The starting design is a 119-residue nanobody modelled against a putative adenylyl-sulfate kinase from Archaea.

Target sequence: MRAKHGLLVWITGLAGTGKTLLAEKVYTGLCRQRPNTVHLDGDVMRTILGEHGHSLEDRKKTARIYARLAAALTRQGITVVVSTISLFHEIHAYNAKNNARYVEVLLRVDEEELLRRNKKLLYTRGRNVMGIHQRPEFPKRPALVLENNTRAQLSQNARKILTLSMRK

Starting design: QVQLQESGGGLVQSGGSLRLSCAASRNGPRIKMAGWYRQAPGNQRELVASIISPRDIEYVDSVKGRFTISRDIAENTVYLQMNSLNPEDTAVYYCKGVFLLGAEFEAYWGKGTQVTVSS

Predicted complex (target, then binder):
């Protein structure tokens, strides 16, 4: 019996770019053709794993778990949609090496819109001890780079991802 | 490493003015959004002014027309110009800045600066 080829769709970008909502649309669309499809959302997974750390090491550890879990599932023929920040070159390289079919999507949102989506931080509790600035490592060779500022773009972006993911 | 430093507090007579500054390192991450809070003894810390963008500035009613929040991106500093001060404005004033650190937005408090308005 031949193992089915699993697919990894990895949707990444800065906080507030709409990764989760886009991933939900892609997941729903993929389920029509591939009933063995799951969505692994970064925020849900952090809650499940009980992870609260924000250091570079903590974020890399979490990202490695997500990538390894996704690859373990795709090796069994499961289609996996991941919505996560996890902006590390080592993770992108791991995903490309360890998934026979890999669609990497980088989302972008204009700065003013991104700030508006994050304005609640002004009204909630803040930290007293400053974090270390950690430069994000955006994907070097993503399959798609998508602007995601509007609901119309969200719908268009889901269709683009589905078209690419359903090739052969 | 990101740190916020407030300055400009002090003792002032009723009717006077003060300008508070909240600075992050000039060569560090930019303050993306900011708010000024104040806390009088025995009270909760309350927001008095916020700046999300040049077109999205808010004030509480008690300071409208008297206080002005502004931001200098080049100097990585947020200001609170406080005019027509009265004794009820006496409080520790805290800056809260929101930064993009790596891929996530994070909010941080400054250490606070005392403002005392005498009658």
């Amino acid at each position: 019996m031949r193992a089915k080829h699993g697919l990894l769709v990895w949707i990444t970008g800065l906080a507030g770019t709409g990764k989760t909502l886009l991933a939900e649309k892609v997941y729903t669309g993929l389920c029509r053709q591939r009933p063995n499809t799951v969505h692994l959302d970064g925020d849900v997974m952090r809650t499940i794993l009980g992870e609260h750390g924000h250091s570079l090491e903590d974020r890399k550890k979490t990202a490695r778990i997500y990538a390894r879990l996704a690859a373990a599932l795709t090796r069994q023929g499961i289609t996996v949609v991941v919505s996560t920040i996890s902006l590390f070159h080592e993770i992108h390289a791991y995903n490309a090496k360890n998934n026979a079919r890999y669609v990497e999507v980088l989302l972008r949102v204009d700065e003013e819109e991104l700030l508006r989506r994050n304005k609640k931080l002004l009204y909630t509790r803040g930290r007293n001890v400053m974090g270390i600035h950690q430069r994000p490592e955006f994907p070097k060779r993503p399959a798609l780079v998508l602007e995601n500022n509007t609901r119309a773009q969200l719908s268009q972006n889901a269709r683009k991802i589905l078209t690419l993911s359903m090739r052969k | 490493q990101v740190q916020l430093q407030e300055s400009g507090g002090g003792l002032v007579q009723s009717g006077g003015s003060l300008r508070l500054s909240c600075a992050a390192s000039r060569n560090g991450p930019r303050i993306k959004m900011a708010g000024w809070y104040r806390q009088a003894p025995g009270n909760q810390r309350e927001l008095v002014a916020s700046i999300i963008s040049p077109r999205d500035i808010e004030y509480v009613d008690s300071v409208k027309g008297r206080f002005t929040i502004s931001r200098d991106i080049a100097e990585n500093t947020v200001y609170l110009q406080m005019n027509s001060l009265n004794p009820e404005d006496t409080a520790v004033y805290y800056c809260k800045g929101v930064f993009l650190l790596g891929a996530e937005f994070e909010a941080y408090w400054g250490k606070g600066t005392q403002v005392t308005v005498s009658s």

Residues are numbered sequentially along each chain, not by an antibody scheme. All structures and outcomes here are computed, and none has been checked by experiment.

The binder's CDR3 supplies much of the interface. Its F105 rests against target L114, L115 and N118, while E104 and E106 form salt bridges with target R59, and E106 also with R127. Binder M33, I52, K96 and V98 gather around target L122 on a helix, and P29, L101 and Y108 lie along the target loop from R127 to H133. Each step mutates the best design so far, called the template.

## Step 1: P29L and F105N

The P29L/F105N mutant is predicted to bind far less avidly than the template. In CDR1, leucine meets target H133 much as proline does. In CDR3, the small, polar asparagine gives up the phenylalanine's packing on target L114 and L115, and the backbone hydrogen bonds of binder G102 and A103 disappear. Losing the ring is the likelier cause, though it is not tested alone.

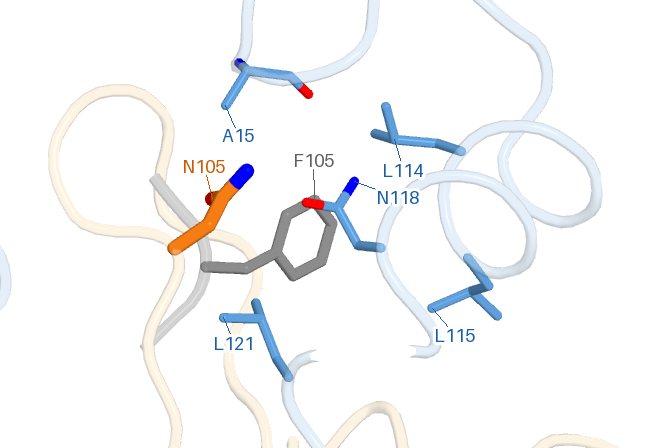
F105N beside target L114, L115 and N118, with the old side chain gray, the new one orange and target residues blue. The close-ups each come from a single predicted structure, whose polar contacts are dashed; the description keeps to bonds found in a majority of the models.

## Step 2: A103D and Y108M

In silico, A103D with Y108M raises affinity. Both lie in CDR3. The aspartate trades alanine's contacts with target L14 and A15 for a salt bridge to R59 and packing against L87 and F88, while keeping I85. Methionine stays on target M130 but loses tyrosine's hydrogen bond to the G131 backbone. An acid beside an arginine plausibly explains the gain, although the pair shares the credit. Both mutations enter the template.

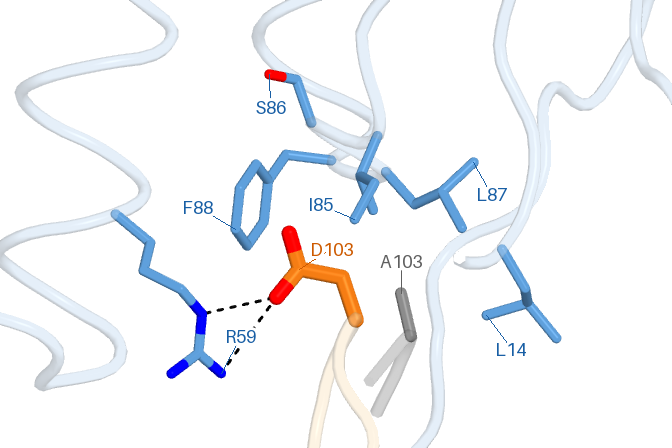
A103D with target R59, I85, L87 and F88.

## Step 3: M33F and M108Y

The predicted effect of M33F with M108Y on binding is essentially null. In CDR1, phenylalanine covers the same target residues as methionine: L115, N118, K119 and L122. The restored tyrosine regains its hydrogen bond to target G131. Unless the effects cancel, both sites accept either residue, hinting that D103 matters more in step 2. The template stays.

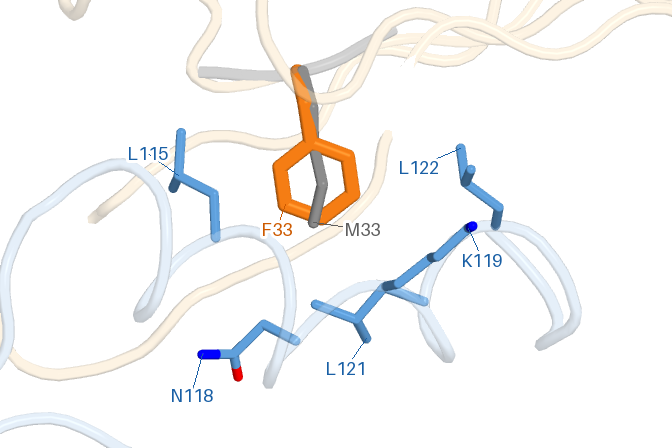
M33F against target L115, N118, K119 and L122.

## Step 4: G28A and P29G

Upon G28A and P29G, the complex is expected to form more readily. Position 28 only grazes target H133 before and after, but G29 replaces proline's packing on that histidine with a backbone hydrogen bond. Glycine's flexibility may let CDR1 settle closer, although the two mutations cannot be separated. Both are carried forward.

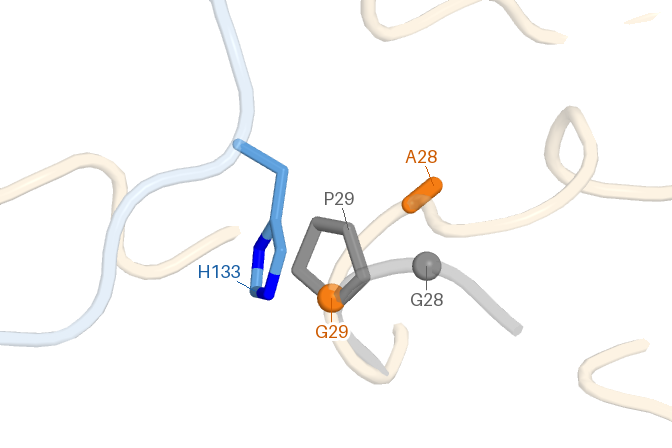
G28A and P29G next to target H133.

## Step 5: S53A and G102I

S53A with G102I seems, in the model, to diminish affinity sharply. In CDR2, alanine lacks the hydroxyl that bonds serine to target E112. In CDR3, isoleucine reaches target L56, R59 and F88, but glycine's backbone hydrogen bond to Q134 is gone. Either lost bond could matter, and the added packing does not rescue the pair. Neither is kept.

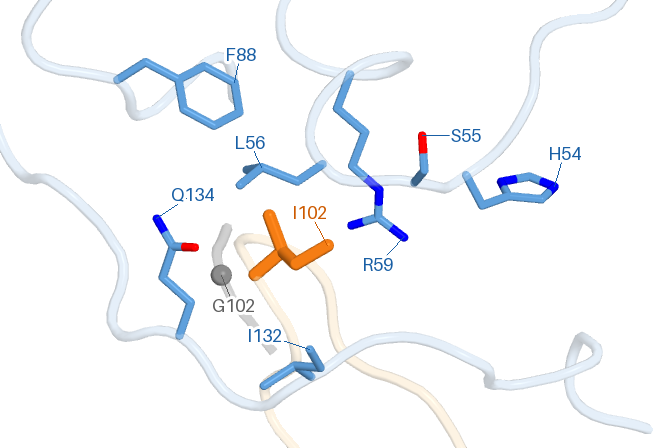
G102I among target L56, R59, F88 and Q134.

## Step 6: L101I and F105Q

As far as predicted binding goes, L101I with F105Q is highly detrimental. The backbone of L101 hydrogen-bonds to target R59, whereas I101 lies against H133 and P136 instead. Glutamine at 105 abandons target L14, L114, L115 and N118 and only brushes A15 and L121. As in step 1, an amide seems a poor substitute for a ring among leucines, though again a second mutation clouds the reading. The template stands.

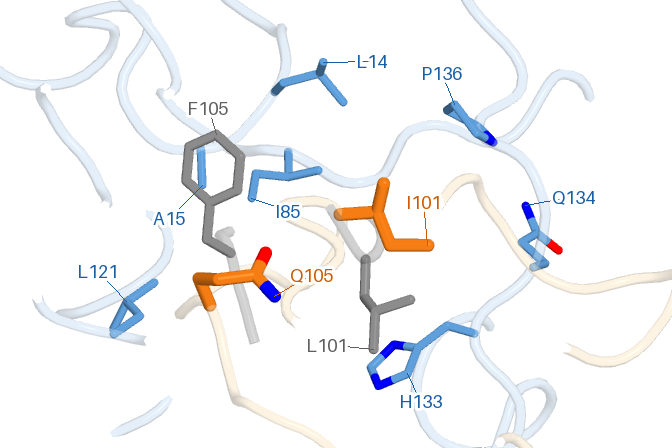
L101I and F105Q near target L14, L121, H133 and P136, with the old binder laid onto the new pose.

## Step 7: G29P and D103N

The G29P/D103N mutant is expected to bind much less avidly than the template. Proline, which has no backbone NH, returns to simply packing on target H133. Asparagine is about the size of aspartate but uncharged: it keeps target I85 and L87 and loses F88 and the R59 salt bridge. Features of both earlier gains vanish together, so their shares remain unknown. Both mutations are dropped.

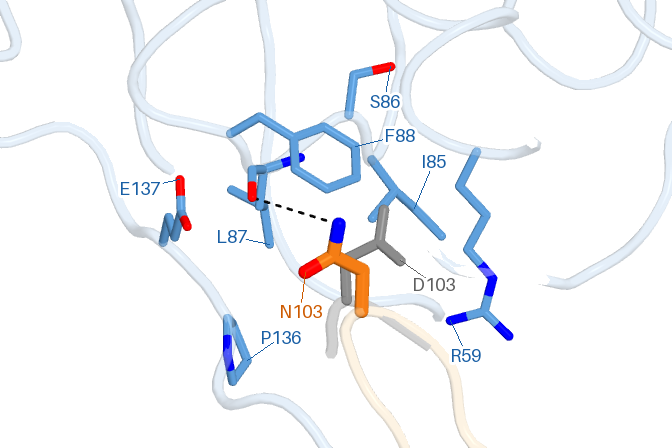
D103N with target R59, I85, L87 and F88.

## Step 8: I52W and K96F

In silico, I52W with K96F lowers affinity steeply. In the template, I52 of CDR2 touches target L115 and K119, and K96, at the base of CDR3, hydrogen-bonds to the backbone of target L121, L122 and T124. The mutant cannot be placed reliably, so its contacts are unknown. Crowding by the large rings is only a guess. The template is unchanged.

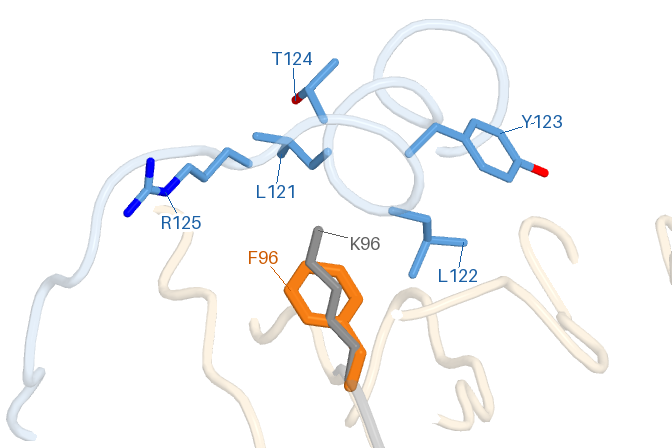
K96F near target L121, L122 and T124, with the variant laid onto the earlier design's pose.

## Step 9: S50F and G102P

The predicted effect of S50F with G102P is strongly unfavorable. In CDR2, phenylalanine presses on target K119, L122 and Y123, where serine makes little contact, but binder K96 and V98 lose their packing on L122. Proline at 102 touches target F88 and Q134 without glycine's backbone hydrogen bond. Crowding at the helix or a stiffened CDR3 could each be responsible. Neither mutation is retained.

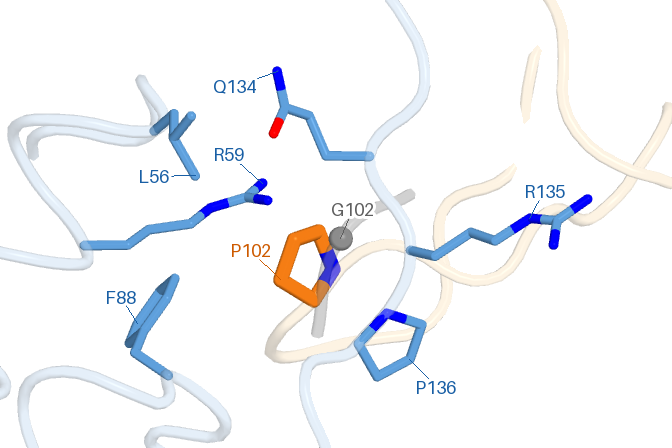
G102P beside target F88 and Q134.

## Step 10: M33L

Upon M33L, the complex is predicted to form about as readily as before. Leucine keeps target L115 and L122 but lets go of N118 and K119. Together with step 3, this suggests that a hydrophobic side chain reaching those leucines is enough. The template keeps M33.

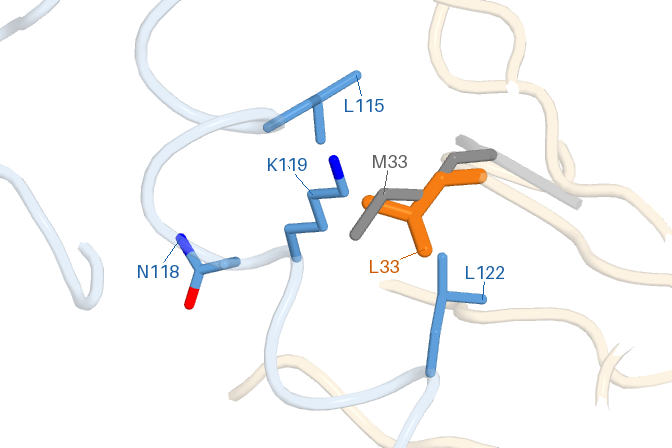
M33L facing target L115, N118, K119 and L122.

## Step 11: K96I

K96I seems to leave modelled affinity intact. Isoleucine still packs on target L122 but cannot make lysine's hydrogen bonds to the target backbone. Those bonds appear dispensable, perhaps because burying a charge costs about what they return, so their loss alone is unlikely to explain step 8. K96 remains.

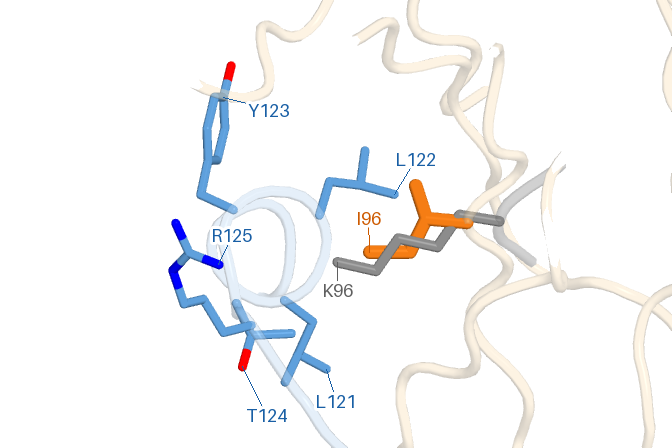
K96I beside target L121, L122 and T124.

## Step 12: L101H and G102L

For predicted binding, L101H with G102L is detrimental. Histidine lies on target M130 and G131, but the backbone bond from 101 to R59 is lost. L102 keeps the backbone bond to target Q134 and adds packing on L56, so preserving that bond is not sufficient. Every replacement of G102 accompanies a predicted loss, though always with a partner mutation. The template holds.

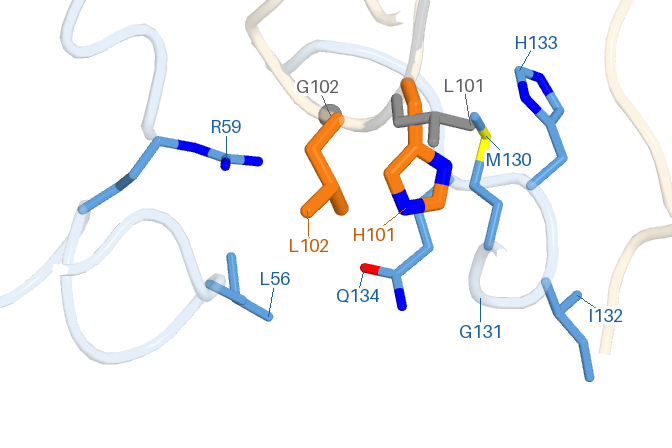
L101H and G102L with target L56, R59, M130, G131 and Q134.

## Step 13: L101Y

The L101Y mutant is predicted to bind more avidly than the template. Tyrosine retains the backbone hydrogen bond to target R59 and spreads over M130, G131 and Q134. Binder V2 also gains a backbone bond to M130, while E104 loses its salt bridge to R59. Unlike isoleucine and histidine, tyrosine adds loop contact while keeping the bond from 101 to R59, which may be why it helps. It joins the template.

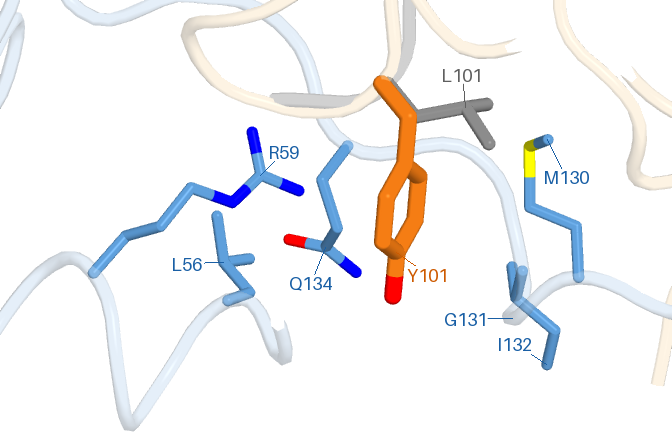
L101Y with target R59, M130, G131 and Q134.

## Step 14: L100F

In silico, L100F lowers affinity greatly. Both side chains at this CDR3 position touch target L14 and P136, so the local contacts do not explain the result. Elsewhere, binder Q3, N27 and Y101 lose packing on target V129, I132 and Q134, respectively, suggesting that the larger ring shifts the fit along that loop. L100 stays.

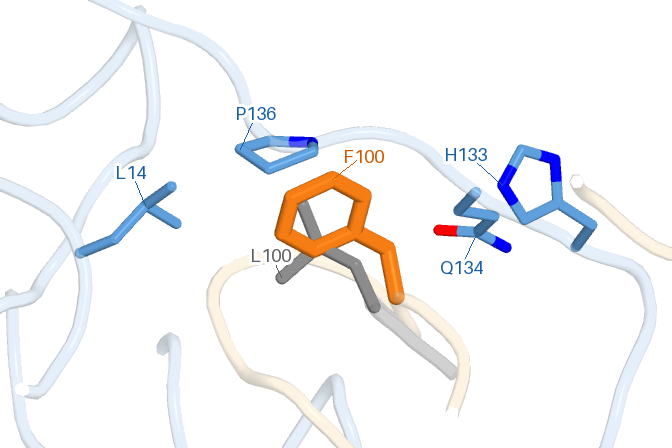
L100F next to target L14 and P136.

## Step 15: F99W and E104D

The predicted effect of F99W with E104D is very unfavorable. Tryptophan meets target M130 as phenylalanine does. Aspartate keeps glutamate's charge but is a carbon shorter, and hardly reaches target R59 and I85. Binder Y101 and F105 also lose some packing. Lost reach at 104 is a reasonable suspect, but extra bulk at 99 may contribute. Neither is adopted.

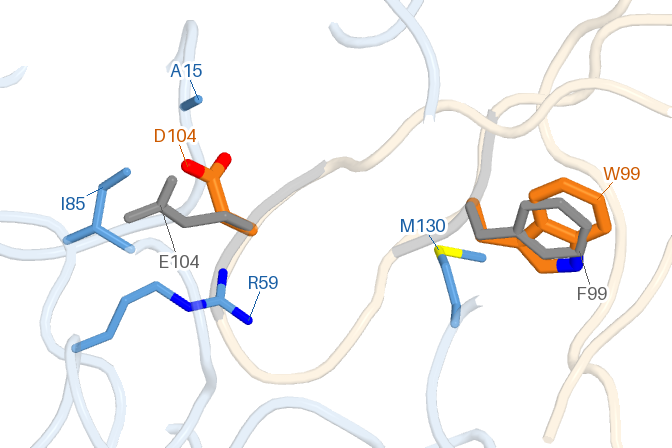
F99W and E104D with target R59, I85 and M130.

## What the target wants

The best design is the template from step 13, carrying G28A, P29G, L101Y, A103D and Y108M. It has a confidently modelled interface and is predicted to bind far better than the start.

Final design: QVQLQESGGGLVQSGGSLRLSCAASRNAGRIKMAGWYRQAPGNQRELVASIISPRDIEYVDSVKGRFTISRDIAENTVYLQMNSLNPEDTAVYYCKGVFLYGDEFEAMWGKGTQVTVSS

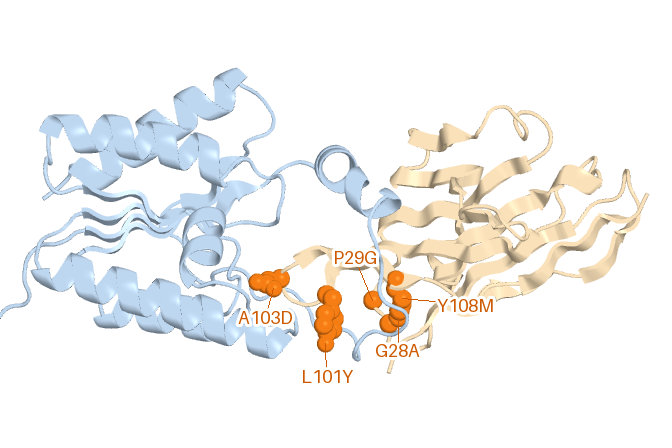
The final complex, with the target pale blue, the binder pale orange and the side chains that differ from the start as orange spheres.

The predictions favor a binder anchored by CDR3, with F105 among the target's leucines and the acids D103, E104 and E106 around target R59. They favor tyrosine at 101 against the M130 to Q134 loop, leucine at 100, and glycine at 102 bonding to the Q134 backbone. In CDR1, they prefer A28 with G29 near target H133. There is latitude at 33 (methionine, leucine or phenylalanine), at 96 (lysine or isoleucine) and probably at 108 (methionine or tyrosine).

The clearest change to avoid is phenylalanine at 100. On the weaker evidence of paired mutations, the predictions also discourage amides at 105, removing the charge at 103, shortening 104, replacing G102, and crowding the helix around target L122 with large rings at 50, 52 or 96.